Q: The target is the bacterial acyl-coenzyme A thioesterase PaaI.

Target sequence: MKDPFMAHLGFAVLHLAPGEAVVAGEVGEAHLNLHGTAHGGFLYALADSAFALASNSRGPAVALSCRMDYFRPLALGARVEARAKEVNLSRRTATYEVEVVAEGKKVALFIGTVFRLGGEAA

Starting minibinder sequence: SFADRVEKVDLRIELIYYFRKLAIVLMENGEDDEKIEELREEYESIMEAAEDDDDISAEELKAFVKEFKEMWEEAKARN

Here is the predicted structure of the unmutated complex.
């Protein structure tokens, strides 16, 4: 893995296919908030990494908008996955749903839309 | 082999990143969308070969990654 931010956070790519990606991480000491659970920014980075891989697997794209809802806290040592799938693909944009899952439970949901570079003007 | 498949995934990730970097620099340099679209056609062919039917070796995929990296370095030097 060559992305320095993903490498810094310890992320691993488990799956990559057109419009799909799964990225895994583990909650370490450096990833905790003041309450001792996974920082929302850590989970956001995990989801964003899967989103970036899934969307750019279709060619170069840049984020237009992203939103994340958090449902559950995660403790130190939790193993977590972000599972991105393509829910819409058009010439200029594409939208991805990213489920963040730990121990079989959904802990967050991320929705992101990209602008696809090099596409024809509508 | 398993080791070959892992290497190919890593190489595809590198190709994703270098093509994205190249596209951004080309746009900054004033290149039009047609150039990026030509590269996308080549890129899609490579990614399909690497994923679907195992038609491309890790060495061949590495050569494509190097090509896109060199294009990015050249485009960046002109910026």
């Amino acid at each position: 893995m060559k992305d320095p931010f993903m490498a810094h956070l310890g992320f691993a790519v488990l799956h990559l296919a057109p419009g799909e990606a799964v990225v895994a991480g583990e909650v370490g000491e450096a990833h905790l908030n003041l309450h001792g659970t996974a920082h929302g920014g850590f989970l956001y980075a995990l989801a964003d990494s899967a989103f970036a891989l899934a969307s750019n697997s279709r060619g170069p794209a840049v984020a237009l908008s992203c939103r994340m809802d958090y449902f559950r806290p995660l403790a130190l040592g939790a193993r977590v996955e972000a599972r991105a799938k393509e829910v819409n693909l058009s010439r200029r944009t594409a939208t991805y749903e990213v489920e963040v899952v730990a121990e079989g439970k959904k802990v967050a949901l991320f929705i992101g839309t990209v602008f696809r570079l090099g596409g024809e003007a509508a | 082999s398993f080791a070959d498949r892992v290497e190919k995934v890593d190489l595809r990730i590198e190709l994703i990143y270098y093509f994205r970097k190249l596209a951004i620099v080309l746009m900054e340099n004033g290149e039009d969308d047609e150039k990026i679209e030509e590269l996308r056609e080549e890129y899609e062919s490579i990614m399909e070969a690497a994923e679907d039917d195992d038609d491309i070796s890790a060495e061949e995929l590495k050569a494509f990654v190097k090509e896109f990296k060199e294009m990015w370095e050249e485009a960046k030097a002109r910026n």

A: All structures and outcomes here are computed, and none has been tested in the laboratory.

Q: What does the binder mutation p.Glu41Arg do in the first trial?

A: Predicted affinity is lower, so the starting design stays. Glu41, in the binder's second helix, has no stable contact with the target, yet with arginine the binder cannot be placed reliably. The contacts do not explain the cost of this charge reversal.

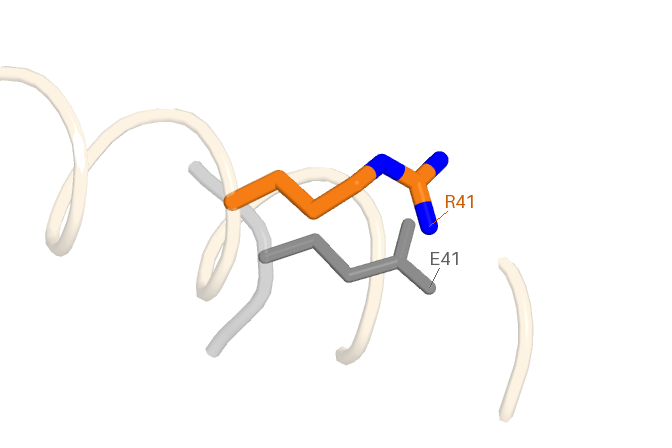
The site of p.Glu41Arg, with no target residue near enough to draw; close-ups show old side chains in gray, new ones in orange and target residues in blue. Dashes in these pictures mark polar contacts in a single prediction; only those that persist from model to model count as bonds in the text.

Q: What about p.Ile16Ser, p.Arg20Leu, p.Met27Val and p.Asp33Leu together?

A: The set is predicted to be severely damaging, and its binding position is uncertain. Originally, binder Ile16 rests against target Leu16, Asn56 and Ser57, while Arg20 touches target Pro60 and hydrogen-bonds to the Ala61 backbone. Binder Met27 and Asp33 meet target Leu117 and Gly118, respectively. Lost nonpolar bulk or the lost hydrogen bond could be responsible.

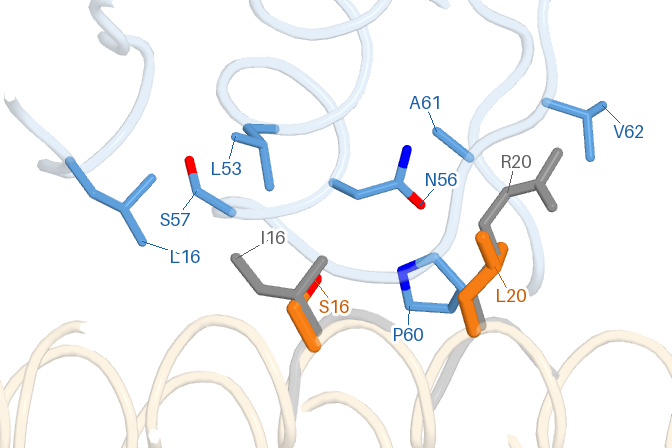
p.Ile16Ser and p.Arg20Leu, overlaid on the earlier pose near target Leu16, Asn56, Ser57, Pro60 and Ala61.

Q: And p.Ala23Leu, p.Glu37Gln, p.Arg40Met and p.Glu51Asp?

A: This variant is far inferior by the score, with no dependable placement. Binder Ala23 lies against target Pro60 and Leu117, where leucine may be too large. Methionine cannot replace the hydrogen bonds from binder Arg40 to the backbone of target Arg58 and Leu117. The two glutamates only graze the target, but no mutation is tested separately.

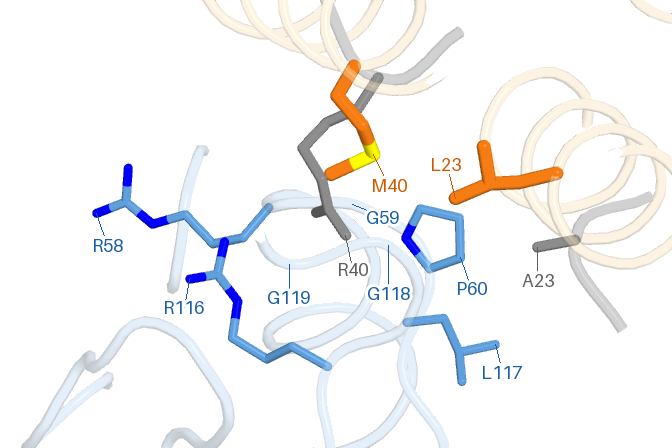
p.Arg40Met and p.Ala23Leu beside target Arg58, Pro60, Arg116 and Leu117.

Q: How does p.Glu37Asp fare on its own?

A: It is predicted to be advantageous and joins the best design so far. In the second helix, glutamate brushes target Gly118, and the shorter aspartate brushes Gly118 and Gly119 with the same charge. Binder Arg40 also loses its hydrogen bond to the target Arg58 backbone, so the contacts offer no clear reason for the gain.

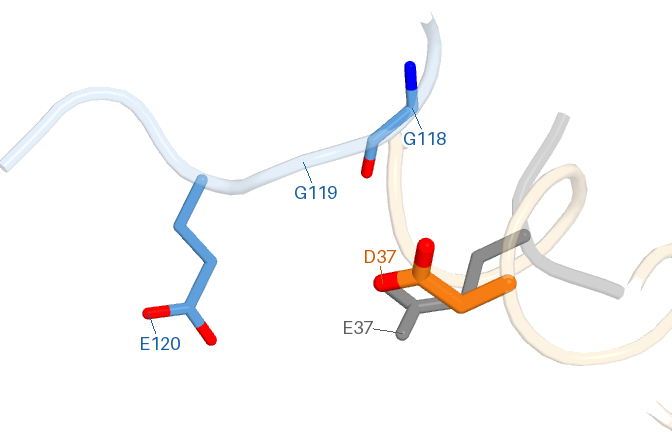
p.Glu37Asp near target Gly118, Gly119 and Glu120.

Q: With Asp37 in place, what does p.Val9Ile do?

A: Predicted affinity is higher, and the mutation is carried forward. Both side chains sit in the binder's first helix against Val13, on a target strand. Isoleucine's extra carbon probably fills this nonpolar contact more fully.

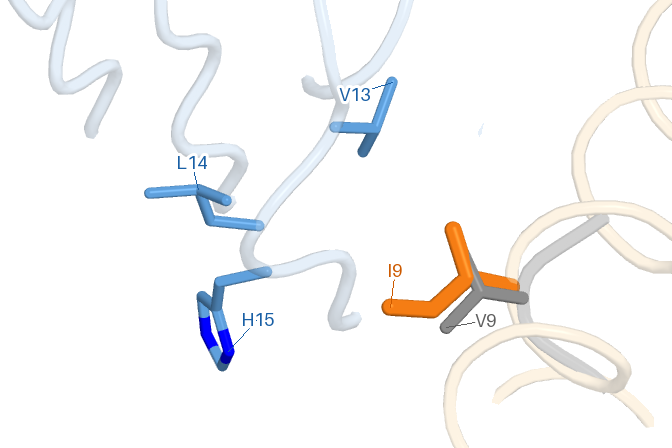
p.Val9Ile beside target Val13, Leu14 and His15.

Q: Next are p.Arg5Met, p.Glu14Thr, p.Phe19Met and p.Glu44Gln. What happens?

A: By the score, the combination is inferior to the best design so far. Binder Arg5's hydrogen bond to the target Leu14 backbone disappears, and Met19 keeps phenylalanine's contact with target Pro60 but not Gly59. Neutral Gln44 gives up a salt bridge with target Arg116. New hydrogen bonds from binder Thr14 and Gln44 to the backbone of target Met1 and Arg58, respectively, apparently do not compensate.

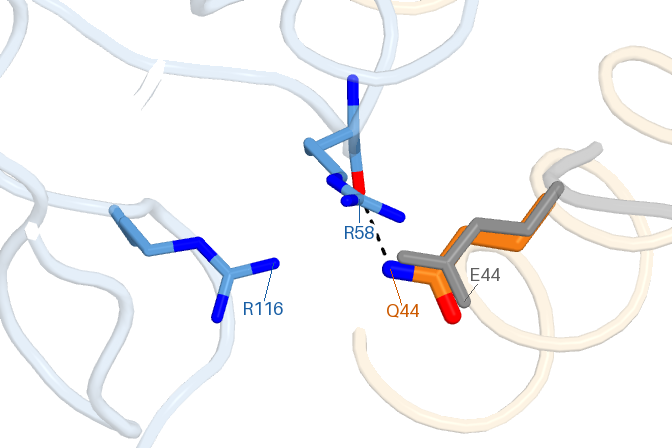
p.Glu44Gln with target Arg58 and Arg116.

Q: What is the effect of p.Arg12Lys?

A: The swap is predicted to be damaging. Lysine preserves this first-helix position's charge and its hydrogen bond to the target Leu16 backbone, and adds contact with that residue. Elsewhere the binder gains hydrogen bonds to target Asn56, Ser57 and Arg58, but its Ile36 leaves target Gly118 and its Glu44 loses the bridge to target Arg116. The cost may lie in that rearrangement.

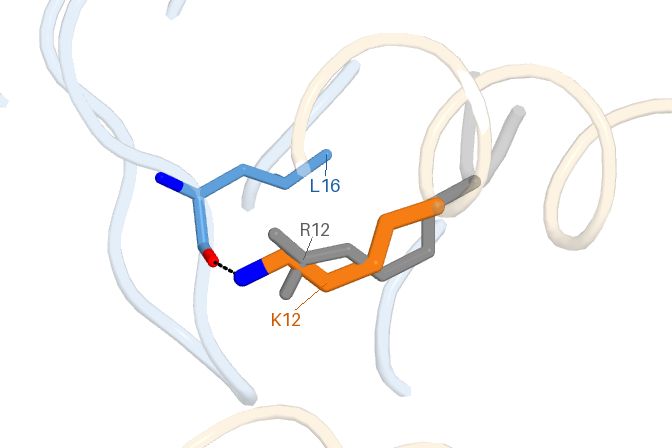
p.Arg12Lys next to target Leu16.

Q: And p.Met47Ser?

A: Predicted affinity is much lower. Met47 reaches from the binder's second helix to target Ser57, and with serine there is no reliable model of the complex. A small polar group probably leaves a gap where the long nonpolar side chain supports the interface.

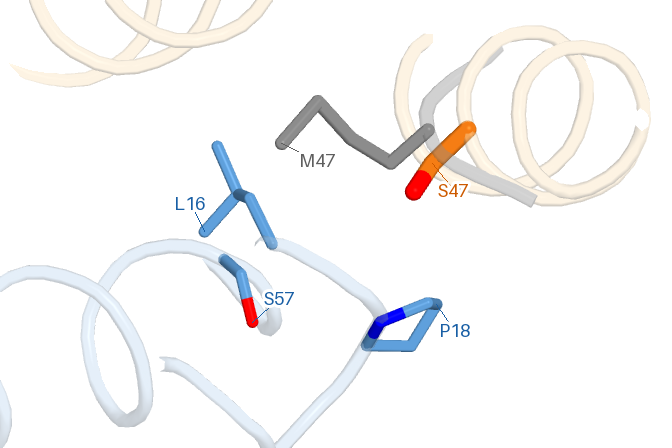
p.Met47Ser with target Leu16, Pro18 and Ser57.

Q: How does p.Ile24Val compare?

A: It is predicted to be tolerated, with essentially no change, and Ile24 stays. Either side chain makes only glancing contact from the first helix to target Leu117, which may be why losing a carbon matters little.

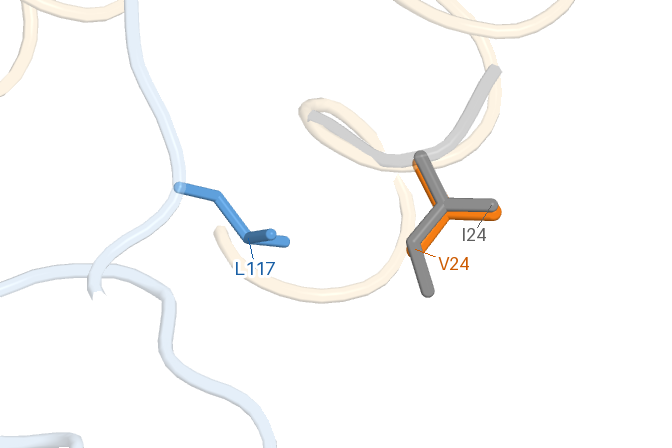
p.Ile24Val near target Leu117.

Q: What comes of p.Ile9Asp, p.Asp10Glu, p.Glu14Asp and p.Met27Asp?

A: Together they are predicted to be highly damaging, leaving the binding position unresolved. Binder Ile9 and Met27 cover target Val13 and Leu117, and charged aspartates would be poor partners for those nonpolar side chains. That is a likely cause, though Glu14, which touches target Met1, is also shortened. Binder Asp10 has no lasting contact to lose.

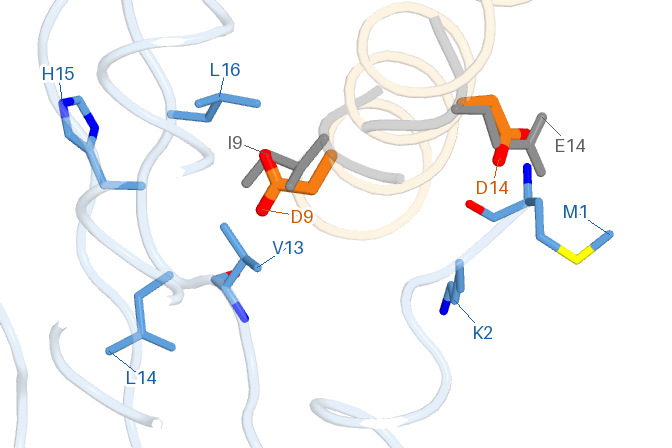
p.Glu14Asp and p.Ile9Asp, overlaid on the earlier pose near target Met1, Lys2, Val13 and Leu14.

Q: What about p.Tyr17Asn, p.Asp33Lys, p.Asp37Ser and p.Glu51Leu?

A: The variant is inferior by the score. Binder Tyr17 lies across target Met1, Lys2 and Asp3, hydrogen-bonding to Asp3, whereas asparagine hardly reaches Met1. Binder Lys33 removes a like-charge pairing with target Glu120 but leaves Gly118, Ser37 has no stable contact, and Leu51 still meets target Ala17 and Pro18. Losing the aromatic ring may contribute, as may the broken bridge from binder Glu44 to target Arg116, despite some new contacts elsewhere.

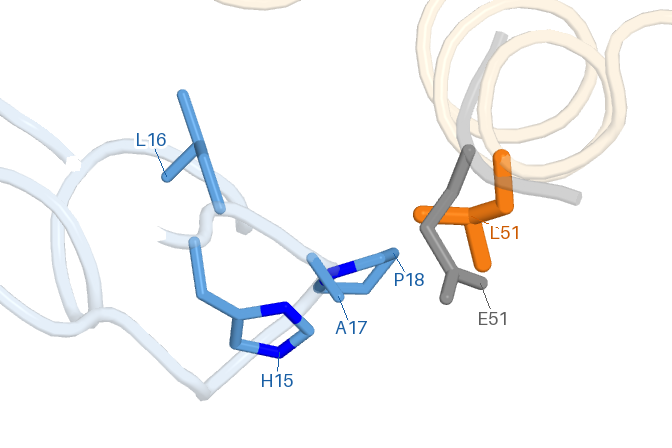
p.Glu51Leu beside target His15, Leu16, Ala17 and Pro18.

Q: How do p.Arg20Asn, p.Asp33Glu, p.Tyr43Phe and p.Asp54Arg fare?

A: This variant is superior by the score and becomes the best design so far. Binder Asn20 trades arginine's hydrogen bond to the target Ala61 backbone for bonds to both the backbone and side chain of Asn56, while resting on Gly59 and Pro60. Its short amide seems to suit this spot.

Binder Glu33 sits clear of target Glu120's like charge and brushes Arg91. Phe43 keeps target Ser57 but loses tyrosine's hydrogen bond to the Asn56 backbone and its contacts with Arg58 and Gly59. Binder loop position 54 makes no stable contact either way. Among other shifts, binder Ile9 now reaches target Leu14 and Ile24 reaches Pro60. The credit belongs to the set as a whole.

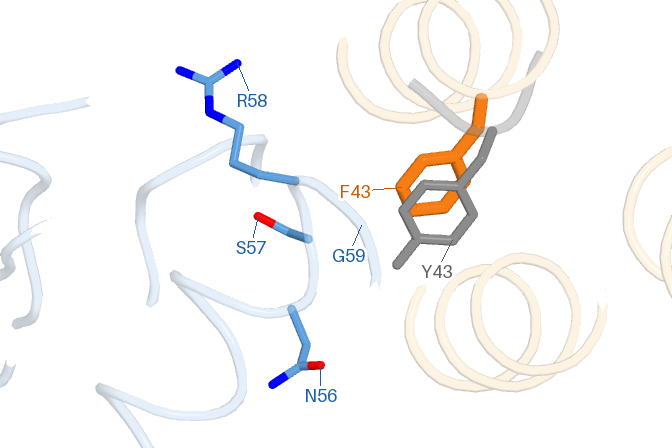
p.Tyr43Phe with target Asn56, Ser57, Arg58 and Gly59.

Q: From that design, what do p.Ile16Thr, p.Met27Leu, p.Glu33Gln and p.Glu48Asp do?

A: Predicted affinity is far lower. The smaller, more polar Thr16 only skims target Leu16, Asn56 and Ser57, where isoleucine fits closely. Binder Asn20 also loses its bond to the target Asn56 side chain, and Phe43 leaves Ser57. Binder Leu27 and Asp48 keep their partners and Gln33 stays peripheral, so position 16 is the leading suspect, though unproven.

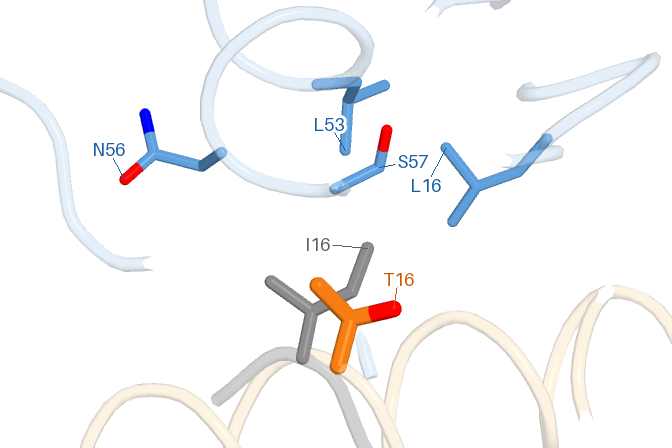
p.Ile16Thr among target Leu16, Leu53, Asn56 and Ser57.

Q: And p.Ile16Gln, p.Met27Tyr, p.Glu44Tyr and p.Met47Leu?

A: These are predicted to be strongly damaging, although binder Gln16, Tyr27 and Tyr44 add hydrogen bonds to the backbone of target Leu53, Gly118 and Arg58, respectively. Tyr44 forfeits the salt bridge that glutamate now makes with target Arg58, Leu47 exchanges target Leu16 for Ser57, and Asn20 loses its bond to the target Asn56 side chain. Gln16 keeps isoleucine's neighbors, but burying a polar amide among them may be costly.

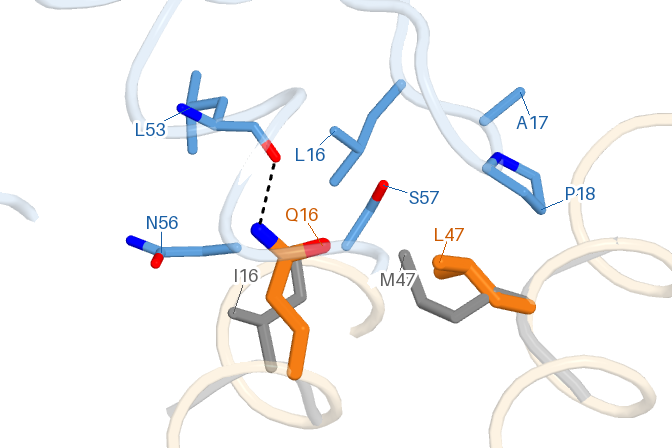
p.Ile16Gln and p.Met47Leu with target Leu16, Pro18, Leu53, Asn56 and Ser57.

Q: What happens with p.Arg12Lys, p.Met27Tyr, p.Phe43Tyr and p.Glu44Met?

A: The result is about equal by the score, and the set is not adopted. Binder Lys12 keeps the hydrogen bond to the target Leu16 backbone, while Tyr27 and Tyr43 bond to the backbone of target Leu117 and Ser57, respectively. Binder Met44 loses the salt bridge but lies against target Pro18 and Arg58. Gains may offset losses, or lysine's earlier cost may depend on its surroundings.

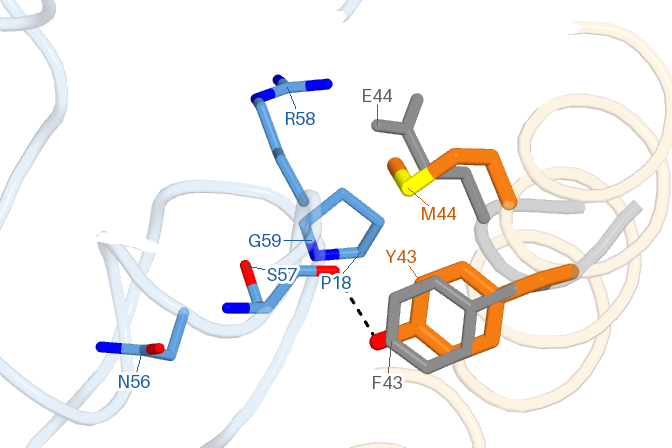
p.Phe43Tyr and p.Glu44Met near target Pro18, Asn56, Ser57 and Arg58.

Q: What does p.Ile24His do?

A: It makes predicted affinity much lower. Binder Ile24 now touches both target Pro60 and Leu117, and histidine keeps only Pro60. Nearby, binder Asn20 loses its contact with target Gly59 and its bond to the Asn56 backbone. Since valine is tolerated in an earlier design, the trouble is probably a bulky polar ring on a nonpolar patch.

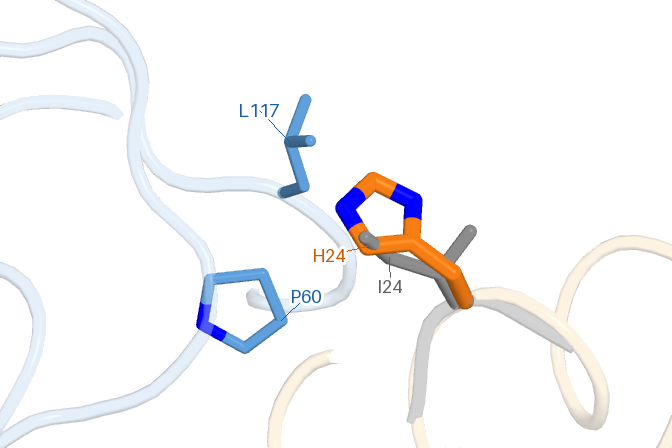
p.Ile24His beside target Pro60 and Leu117.

Q: How about p.Tyr17His, p.Tyr18Leu, p.Glu48Gln and p.Glu51Arg?

A: Predicted affinity is lower, and the best design so far stands. Binder Arg51 turns a like-charge pairing with target Glu20 into a salt bridge, though it leaves His15, and Gln48 stays on target Pro18. However, binder His17 only grazes target Met1, and Leu18 loses tyrosine's faint contact with it. Weaker coverage of Met1 may outweigh the better charge match.

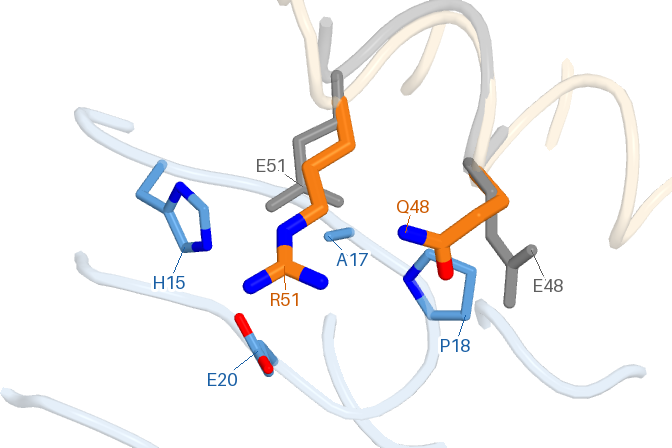
p.Glu51Arg and p.Glu48Gln with target His15, Ala17, Pro18 and Glu20.

Q: Which design is best overall?

A: It is the one from trial 12, carrying p.Val9Ile, p.Arg20Asn, p.Asp33Glu, p.Glu37Asp, p.Tyr43Phe and p.Asp54Arg. It is far superior to the start by the score, and its interface is predicted with confidence.

Final sequence: SFADRVEKIDLRIELIYYFNKLAIVLMENGEDEEKIDELREEFESIMEAAEDDRDISAEELKAFVKEFKEMWEEAKARN

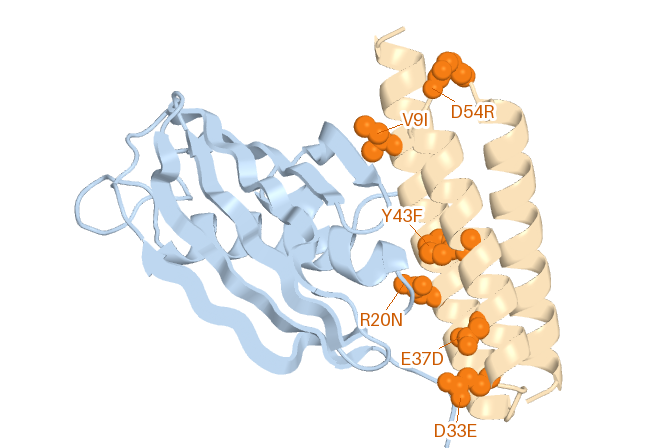
The final complex, with the target pale blue, the binder pale orange and side chains that differ from the start as orange spheres.

Q: What does this target want from a binder?

A: The predictions favor well-fitted nonpolar side chains on two helices. Single mutations support binder Ile9 against target Val13, a small branched aliphatic residue at 24 by target Pro60 and Leu117, and the long Met47, which finally rests on target Leu16 and Pro18. They also favor Asp37 and Glu41 for unclear reasons, and, in one setting, Arg12 at the target Leu16 backbone.

Combined mutations suggest, less firmly, keeping binder Ile16 against target Leu16, Asn56 and Ser57, Tyr17 over target Met1, and a short amide at 20 bonding to target Asn56. The binder also retains a small Ala23 by target Pro60, bulk at 27 over target Leu117 and an aromatic ring at 43 on target Ser57. Its Glu44 pairs with target Arg58 but appears replaceable.

The predictions disfavor polar replacements at binder positions 24 and 47, and probably at 9 and 16. Extra hydrogen bonds or a new salt bridge do not reliably make up for disturbed nonpolar contacts.